# Fitting a minibinder to a FeoA-like protein

How do you grip a surface where charged and greasy groups sit side by side? Our target, a ferrous iron transporter FeoA-like domain-containing protein, presents a helix bearing arginines, methionines and an aspartate, next to loops and a strand tyrosine. Covering the nonpolar atoms risks stripping water from their polar neighbours.

Here is the target: MKTLGDVAVGDSSVIVKLHGTGALRRHLMDMGLIKGTAFKVVKVAPLGDPVQITVRGYELSIRKEEAAIVEVE

And here is our 88-residue starting binder: SPEEEEEIEDLVLELIWKAIDRLMKRLGVTVGQLSEADLENLLRRERRAIVREVARKLGVSEKLTRRMYDEAMRGLMSAYREWIARNR

In silico complex, binder last:
């Protein structure tokens, strides 16, 4: 499974599916990270956490645990 | 059932964000440029159509779907207000 955490800096992808359950999943959905959403990875901190992406014209910081449940194209 | 409610919520939020995307495109703005009132008005305007579509697609009652929509709306509005506070 390719995840958001696997996307290189400067690359774009599209969300295929959110895995997991509960509050972590719901938080991502509340922020608009749903199936079919395009995003671009802008920056990755050392050790891969956090990952900064742009989506819908705004920037989000995605924790490593969050990135791991986001399946991408 | 908890699984049924999760499916409803997921589809509701998917359709909500698609409606937001359409509004952003129509107005030529990003989500951060929408006012809280614009977003709330959109979600109230879209409620009936989204509830009907979700209930139809999943074969569930509109009553349950309306409840799940209102819960999803509250969560999304809370997240939006929190994002605005962090970003001015």

The binder's first helix sets E6, E9 and D10 against target R25 and R26, lays L13 on target M29, and reaches target R56 with W17, D21 and M24. A binder loop meets target G57 and Y58, while the third helix places W83 on target M31 and Y58.

Every structure and every change in binding here is computed, not measured. Each round mutates the best design so far, which we call the working design.

## Round 1: D21→Y + A79→H

Looking at D21→Y + A79→H, the predicted binding verdict is unfavorable. The first-helix tyrosine gives up a salt bridge to target R56, although it packs on target I34 and R56 and hydrogen-bonds to the target's G32 backbone. In the third helix, H79 bonds to target D30. These gains may not repay the lost charge pair and binder W17's lost packing on R56. We keep neither mutation.

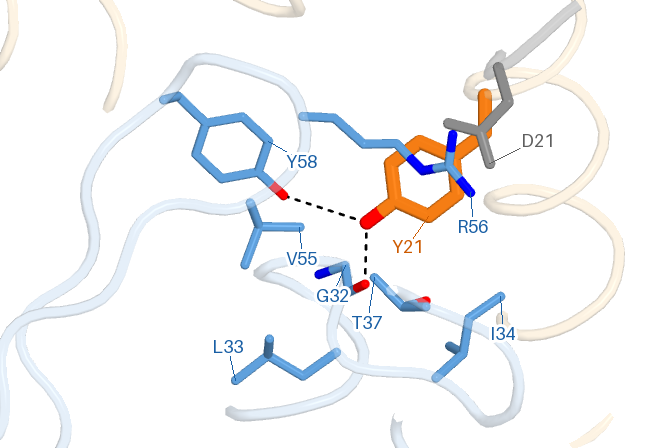
D21→Y near target G32, I34 and R56, with the old side chain gray, the new one orange and target residues blue. Only one of the repeated predictions is pictured each time, with dashes for its possible hydrogen bonds; a bond that most other predictions lack is treated as absent in the text.

## Round 2: T30→S + V31→F

In the model, T30→S + V31→F seems to help binding. Both loop positions keep their target partners, G57 and Y58 respectively, and F31 adds a backbone-to-backbone hydrogen bond with target R56. The larger ring may seat the loop better, though we cannot separate its effect from the serine's. Both enter the working design.

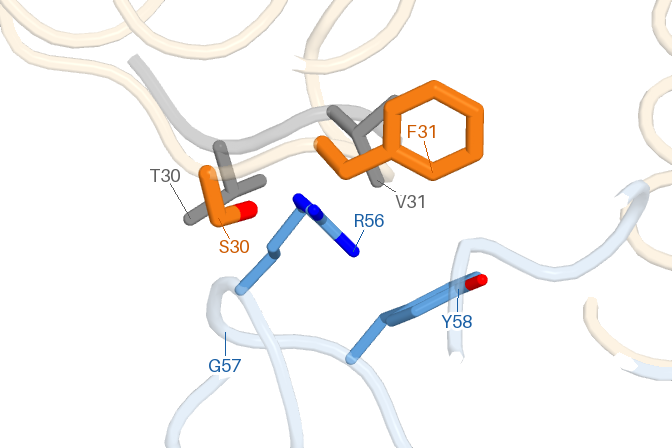
T30→S + V31→F beside target R56, G57 and Y58.

## Round 3: L13→D + A72→V + A79→L

Relative to the working design, L13→D + A72→V + A79→L makes a far poorer predicted binder. D13 still touches target M29, but brings negative charge close to target D30, a plausible source of repulsion. The enlarged third-helix residues find no new partners, and binder E71 loses its backbone hydrogen bond to target R26. We discard the set.

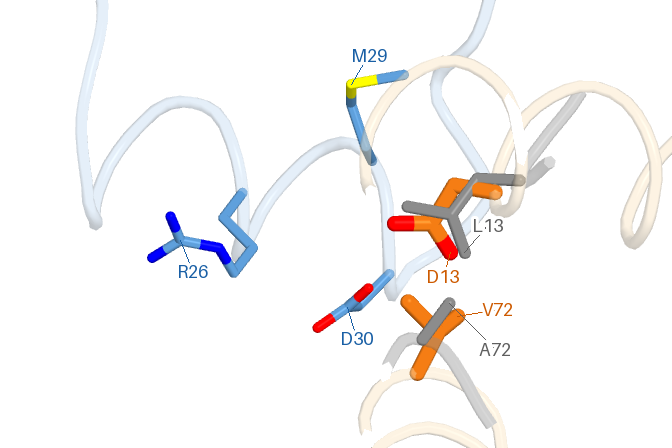
L13→D + A72→V with target R26, M29 and D30.

## Round 4: E14→N + F31→L

For E14→N + F31→L, the computed verdict on binding is unfavorable. N14 rests on target I34, as the glutamate does. Leucine still meets target Y58, but the backbone bond to target R56 disappears, and binder S30 leaves target G57. A looser loop may contribute. The working design stands.

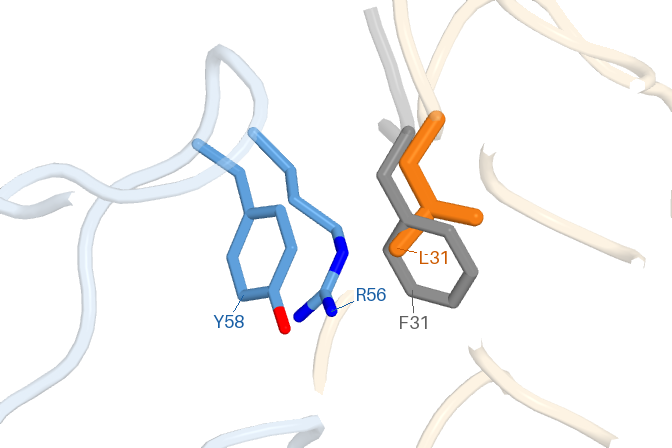
F31→L beside target R56 and Y58.

## Round 5: L13→M + G75→S

The prediction for L13→M + G75→S is that it seems to help binding. Methionine preserves the packing on target M29. In the third helix, a glycine that only grazes the target becomes a serine hydrogen-bonded to target D30. A small hydroxyl suits a carboxylate, though either mutation could supply the gain. Binder E6 regains its salt bridge to target R25, while some first-helix packing lapses. We carry both forward.

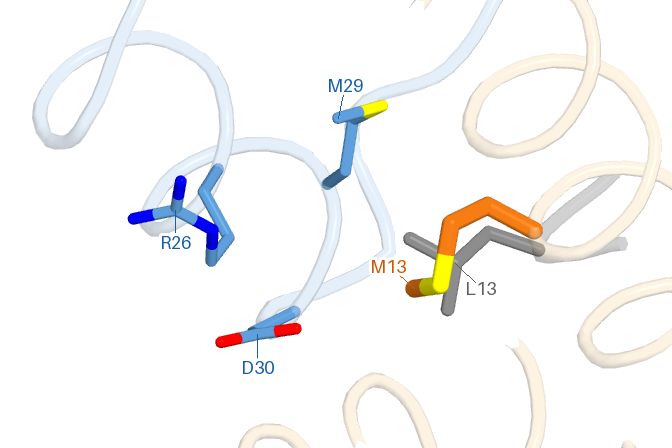
L13→M among target R26, M29 and D30.

## Round 6: E6→L + F31→L

Compared with the working design, E6→L + F31→L gives a roughly equivalent binder in the prediction. L6 trades a salt bridge with target R25 for packing on target T21 and R25, and binder E9 picks up that arginine. L31 again lacks the backbone bond to target R56, so that loss is either tolerable or offset here. Neither mutation stays.

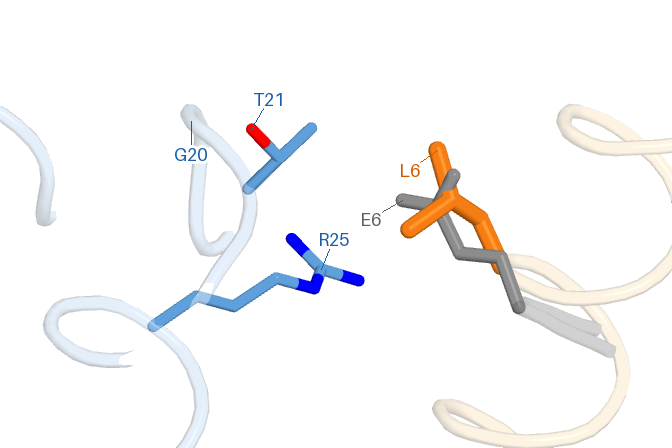
E6→L near target G20, T21 and R25.

## Round 7: M24→W + A72→G + W83→N

With M24→W + A72→G + W83→N, the modelled binding verdict is unfavorable. Binder position 24 still leans on target R56, and 72 remains marginal. The conspicuous change is at 83: tryptophan covers target M31 and Y58 and bonds to the target's E59 backbone, whereas asparagine scarcely reaches M31. It is probably too small for this patch. We keep the working design.

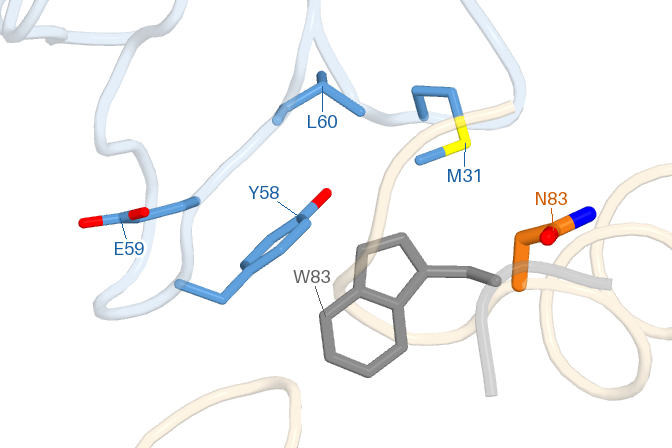
W83→N with target M31, Y58, E59 and L60.

## Round 8: M13→Y + W17→L

M13→Y + W17→L seems to hurt predicted binding badly. Y13 keeps target M29 and adds packing and a hydrogen bond with target D30. But L17 holds only target G32 and I34, losing tryptophan's contacts with target M31 and R56 and its bond to the M29 backbone. Leucine has neither a broad ring nor a side-chain donor, which may explain the drop. We reject the pair.

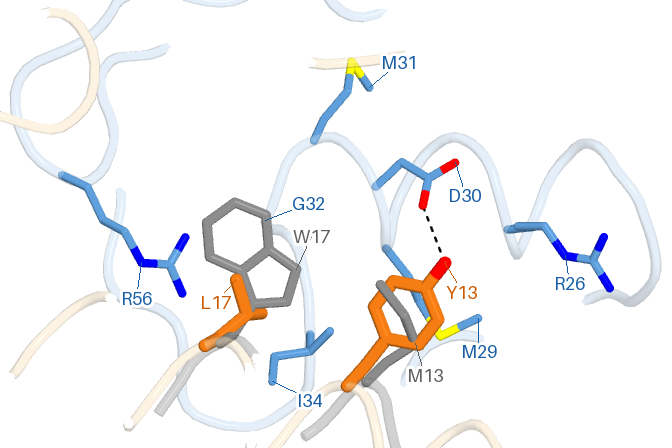
M13→Y + W17→L around target M29, D30, M31, G32, I34 and R56.

## Round 9: G32→S + S75→D

Against the working design, G32→S + S75→D is expected to make a much poorer binder. The binder's own G32, in its loop, only brushes target Y58, and serine there makes no lasting contact. D75 forfeits the hydrogen bond to target D30, replacing a donor with a probably unwelcome negative charge. Binder W83 also loses its bond to target E59. Neither mutation survives.

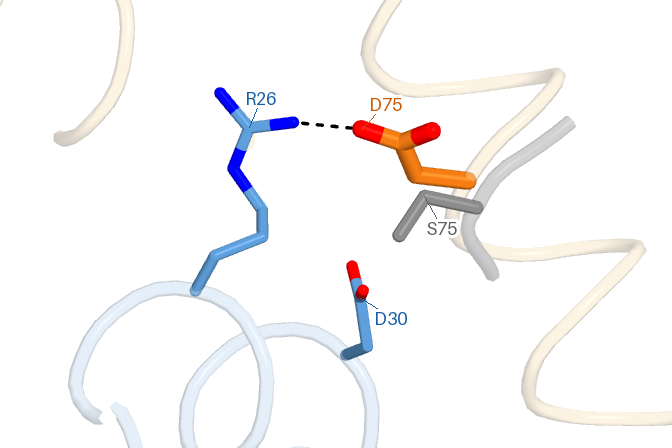
S75→D near target R26 and D30.

## Round 10: E6→D + W17→Y

Looking at E6→D + W17→Y, the predicted verdict is strongly unfavorable. D6 keeps the salt bridge to target R25 and adds contact there. Y17 bonds to the target backbone at D30 and G32 instead of M29, and both it and binder W83 lose target M31. Tryptophan's particular shape may matter more than simply having hydrogen bonds. The working design is unchanged.

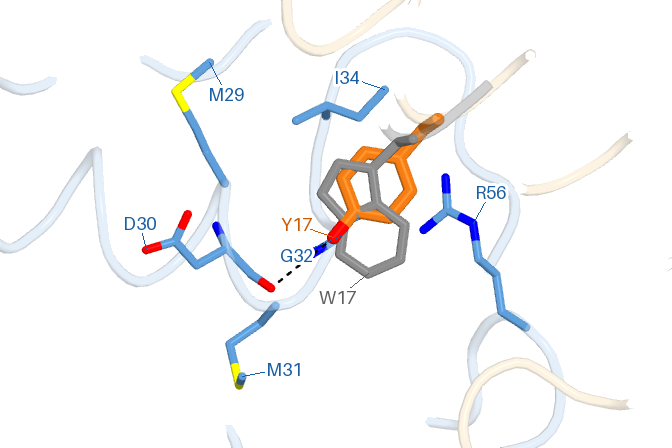
W17→Y with target M29, D30, M31, G32, I34 and R56.

## Round 11: E9→H + D21→L + F31→Y

As modelled, E9→H + D21→L + F31→Y appears to hurt binding. H9 and L21 still touch the target, but their positions lose salt bridges to target R26 and R56, respectively. Y31 stays on target Y58 without the backbone bond to R56. Weaker charge pairing is a reasonable, though unisolated, explanation. We take none forward.

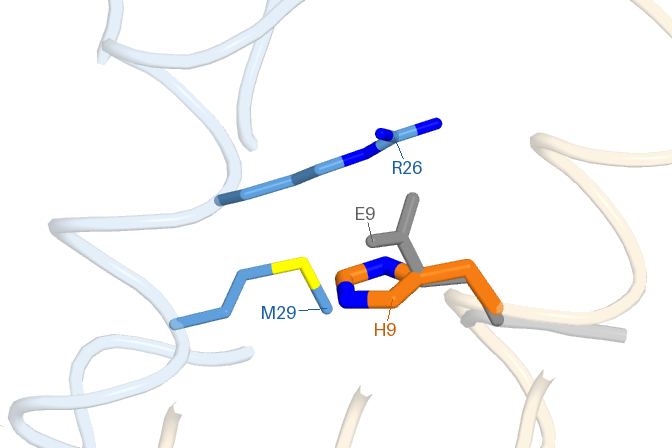
E9→H beside target R26 and M29.

## Round 12: M13→F + F31→N

Relative to the working design, M13→F + F31→N yields a far weaker predicted binder. F13 spreads across target R26, M29 and D30, but offers the aspartate no donor. N31 gives up target Y58 and the R56 backbone bond, and the whole binder shifts, perhaps because its loop has lost a nonpolar anchor. We drop both.

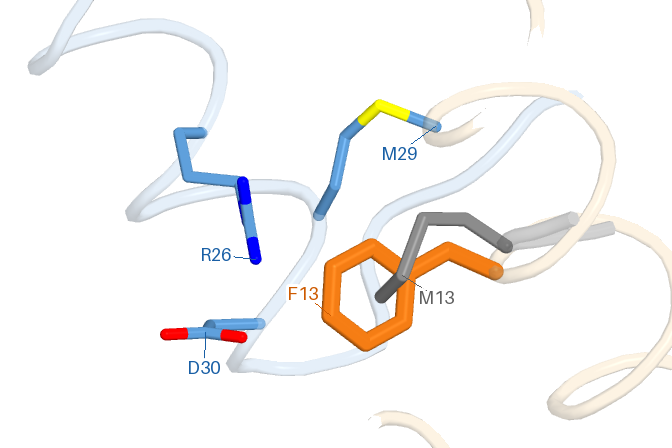
M13→F against target R26, M29 and D30.

## Round 13: F31→P + S75→K + L76→R

For F31→P + S75→K + L76→R, the computed binding verdict is strongly unfavorable. Proline touches target R56 and Y58, but has no backbone NH, and the bond to R56 goes. K75 loses serine's bond to target D30 and finds no stable partner. R76 gains a salt bridge to D30, apparently too little compensation. We set these aside.

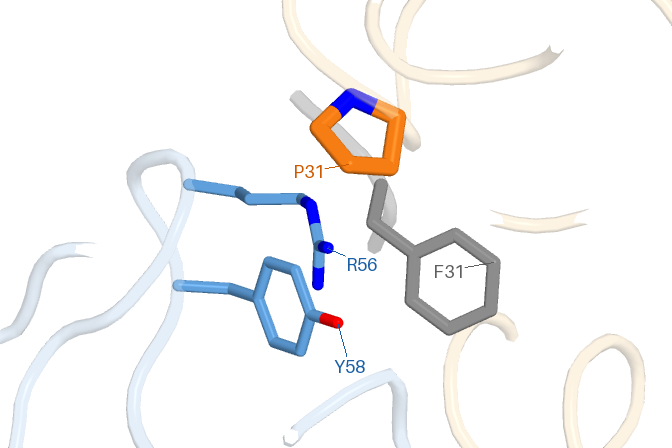
F31→P beside target R56 and Y58.

## Round 14: F31→L + L76→M + A79→G

By prediction, F31→L + L76→M + A79→G seems to hurt binding severely. L31 loses the backbone bond to target R56, M76 settles on target D30 as G79 leaves it, and binder W83 loses its bond to target E59. Glycine may also destabilize the third helix; contacts alone hardly explain so large a drop. Nothing is kept.

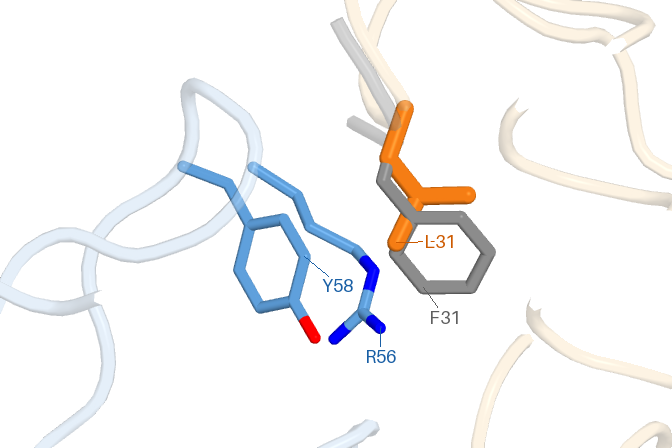
F31→L with target R56 and Y58.

## Round 15: W17→F + F31→L

Next to the working design, W17→F + F31→L makes a far poorer binder in the model. F17 covers target G32, I34 and R56, but misses target M31 and cannot donate to the target's M29 backbone. The loop and binder W83 also lose hydrogen bonds. Since F31→L is tolerated alongside E6→L, suspicion falls mainly on losing tryptophan. We retain W17 and F31.

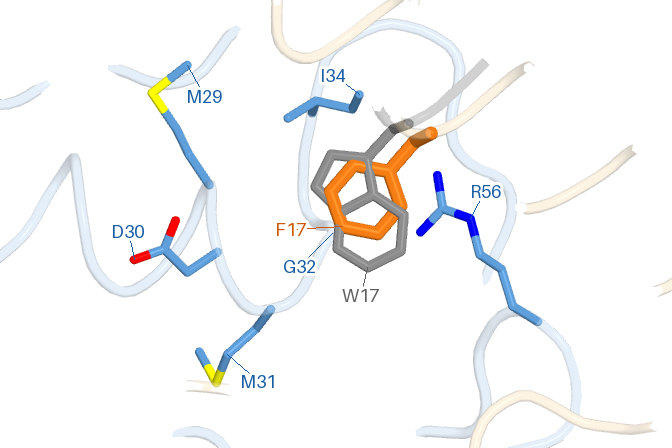
W17→F near target M29, M31, G32, I34 and R56.

## Round 16: M13→Y + M24→S + S78→E

Looking at M13→Y + M24→S + S78→E, the predicted binding verdict is favorable. Y13 keeps target M29 while packing on and hydrogen-bonding to target D30, this time with binder W17 intact. Binder L76 gains a backbone bond to D30, and binder S75 meets target R26. S24 lets go of target R56, and position 78 stays out of contact. Tyrosine is thus the likeliest contributor, though it is not tested alone. All three enter the working design.

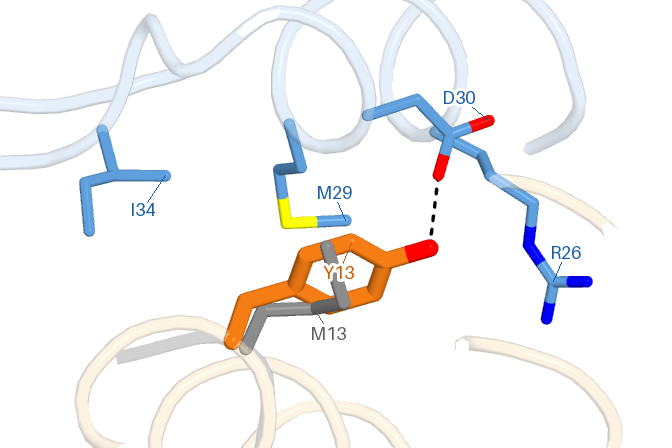
M13→Y among target R26, M29, D30 and I34.

## Round 17: D21→Q + E71→Q + L76→E

D21→Q + E71→Q + L76→E seems not to matter for predicted binding. The glutamines surrender salt bridges to target R56 and R26. E76 keeps the backbone bond and packing with target D30, but brings like charges together. Binder S30 gains a bond to the target's G57 backbone, yet the contacts do not readily explain the tie. We stay with the working design.

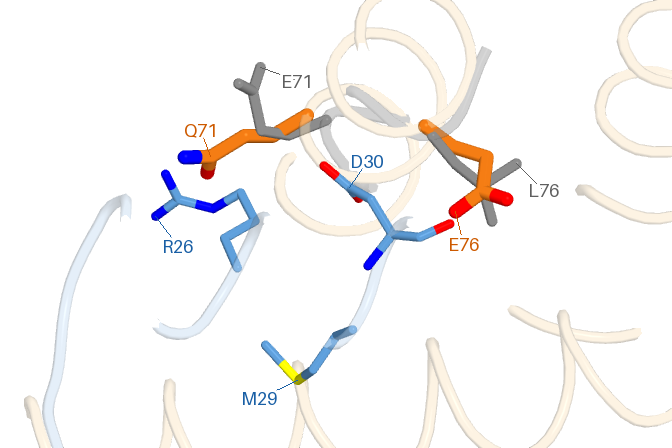
E71→Q + L76→E near target R26, M29 and D30.

## What this target wants

The best design comes from round 16 and is predicted to bind far better than the start, with a confidently modelled interface. It carries L13→Y + M24→S + T30→S + V31→F + G75→S + S78→E.

Its sequence is: SPEEEEEIEDLVYELIWKAIDRLSKRLGVSFGQLSEADLENLLRRERRAIVREVARKLGVSEKLTRRMYDEAMRSLMEAYREWIARNR

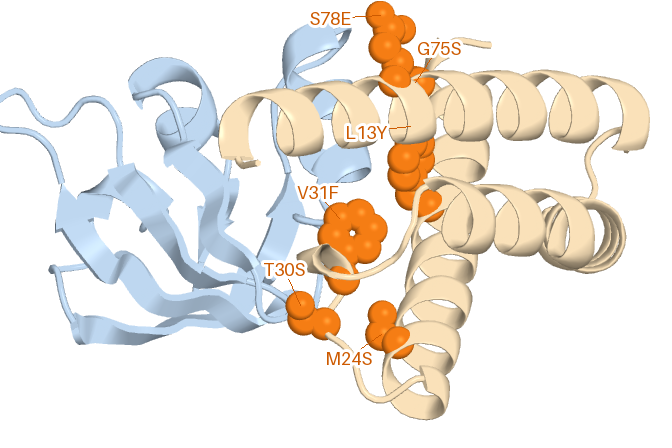
The final complex, with the target pale blue, the binder pale orange and side chains that differ from the start as orange spheres.

The predictions favor an aromatic core on the binder. Tryptophan at 17 combines broad packing with a bond to the target's M29 backbone; every round replacing it fares far worse, always alongside another mutation. Tryptophan at 83 covers target M31 and Y58, and phenylalanine at 31 also rests on Y58.

Around target D30, they favor neutral hydroxyl donors, tyrosine at binder position 13 and serine at 75, supported by binder L76 and A79. Binder acids at 6, 9, 10, 21 and 71 meet the target's arginines, although some of these pairs can go without a net predicted cost.

Because the mutations come in groups, the cautions are inferences: avoid aspartate at binder positions 13 and 75, lysine at 75, glycine at 79, and shrinking the aromatic anchors. Overall, the predictions favor rings over the target's nonpolar patches, uncharged donors at its aspartate, and acids facing its arginines.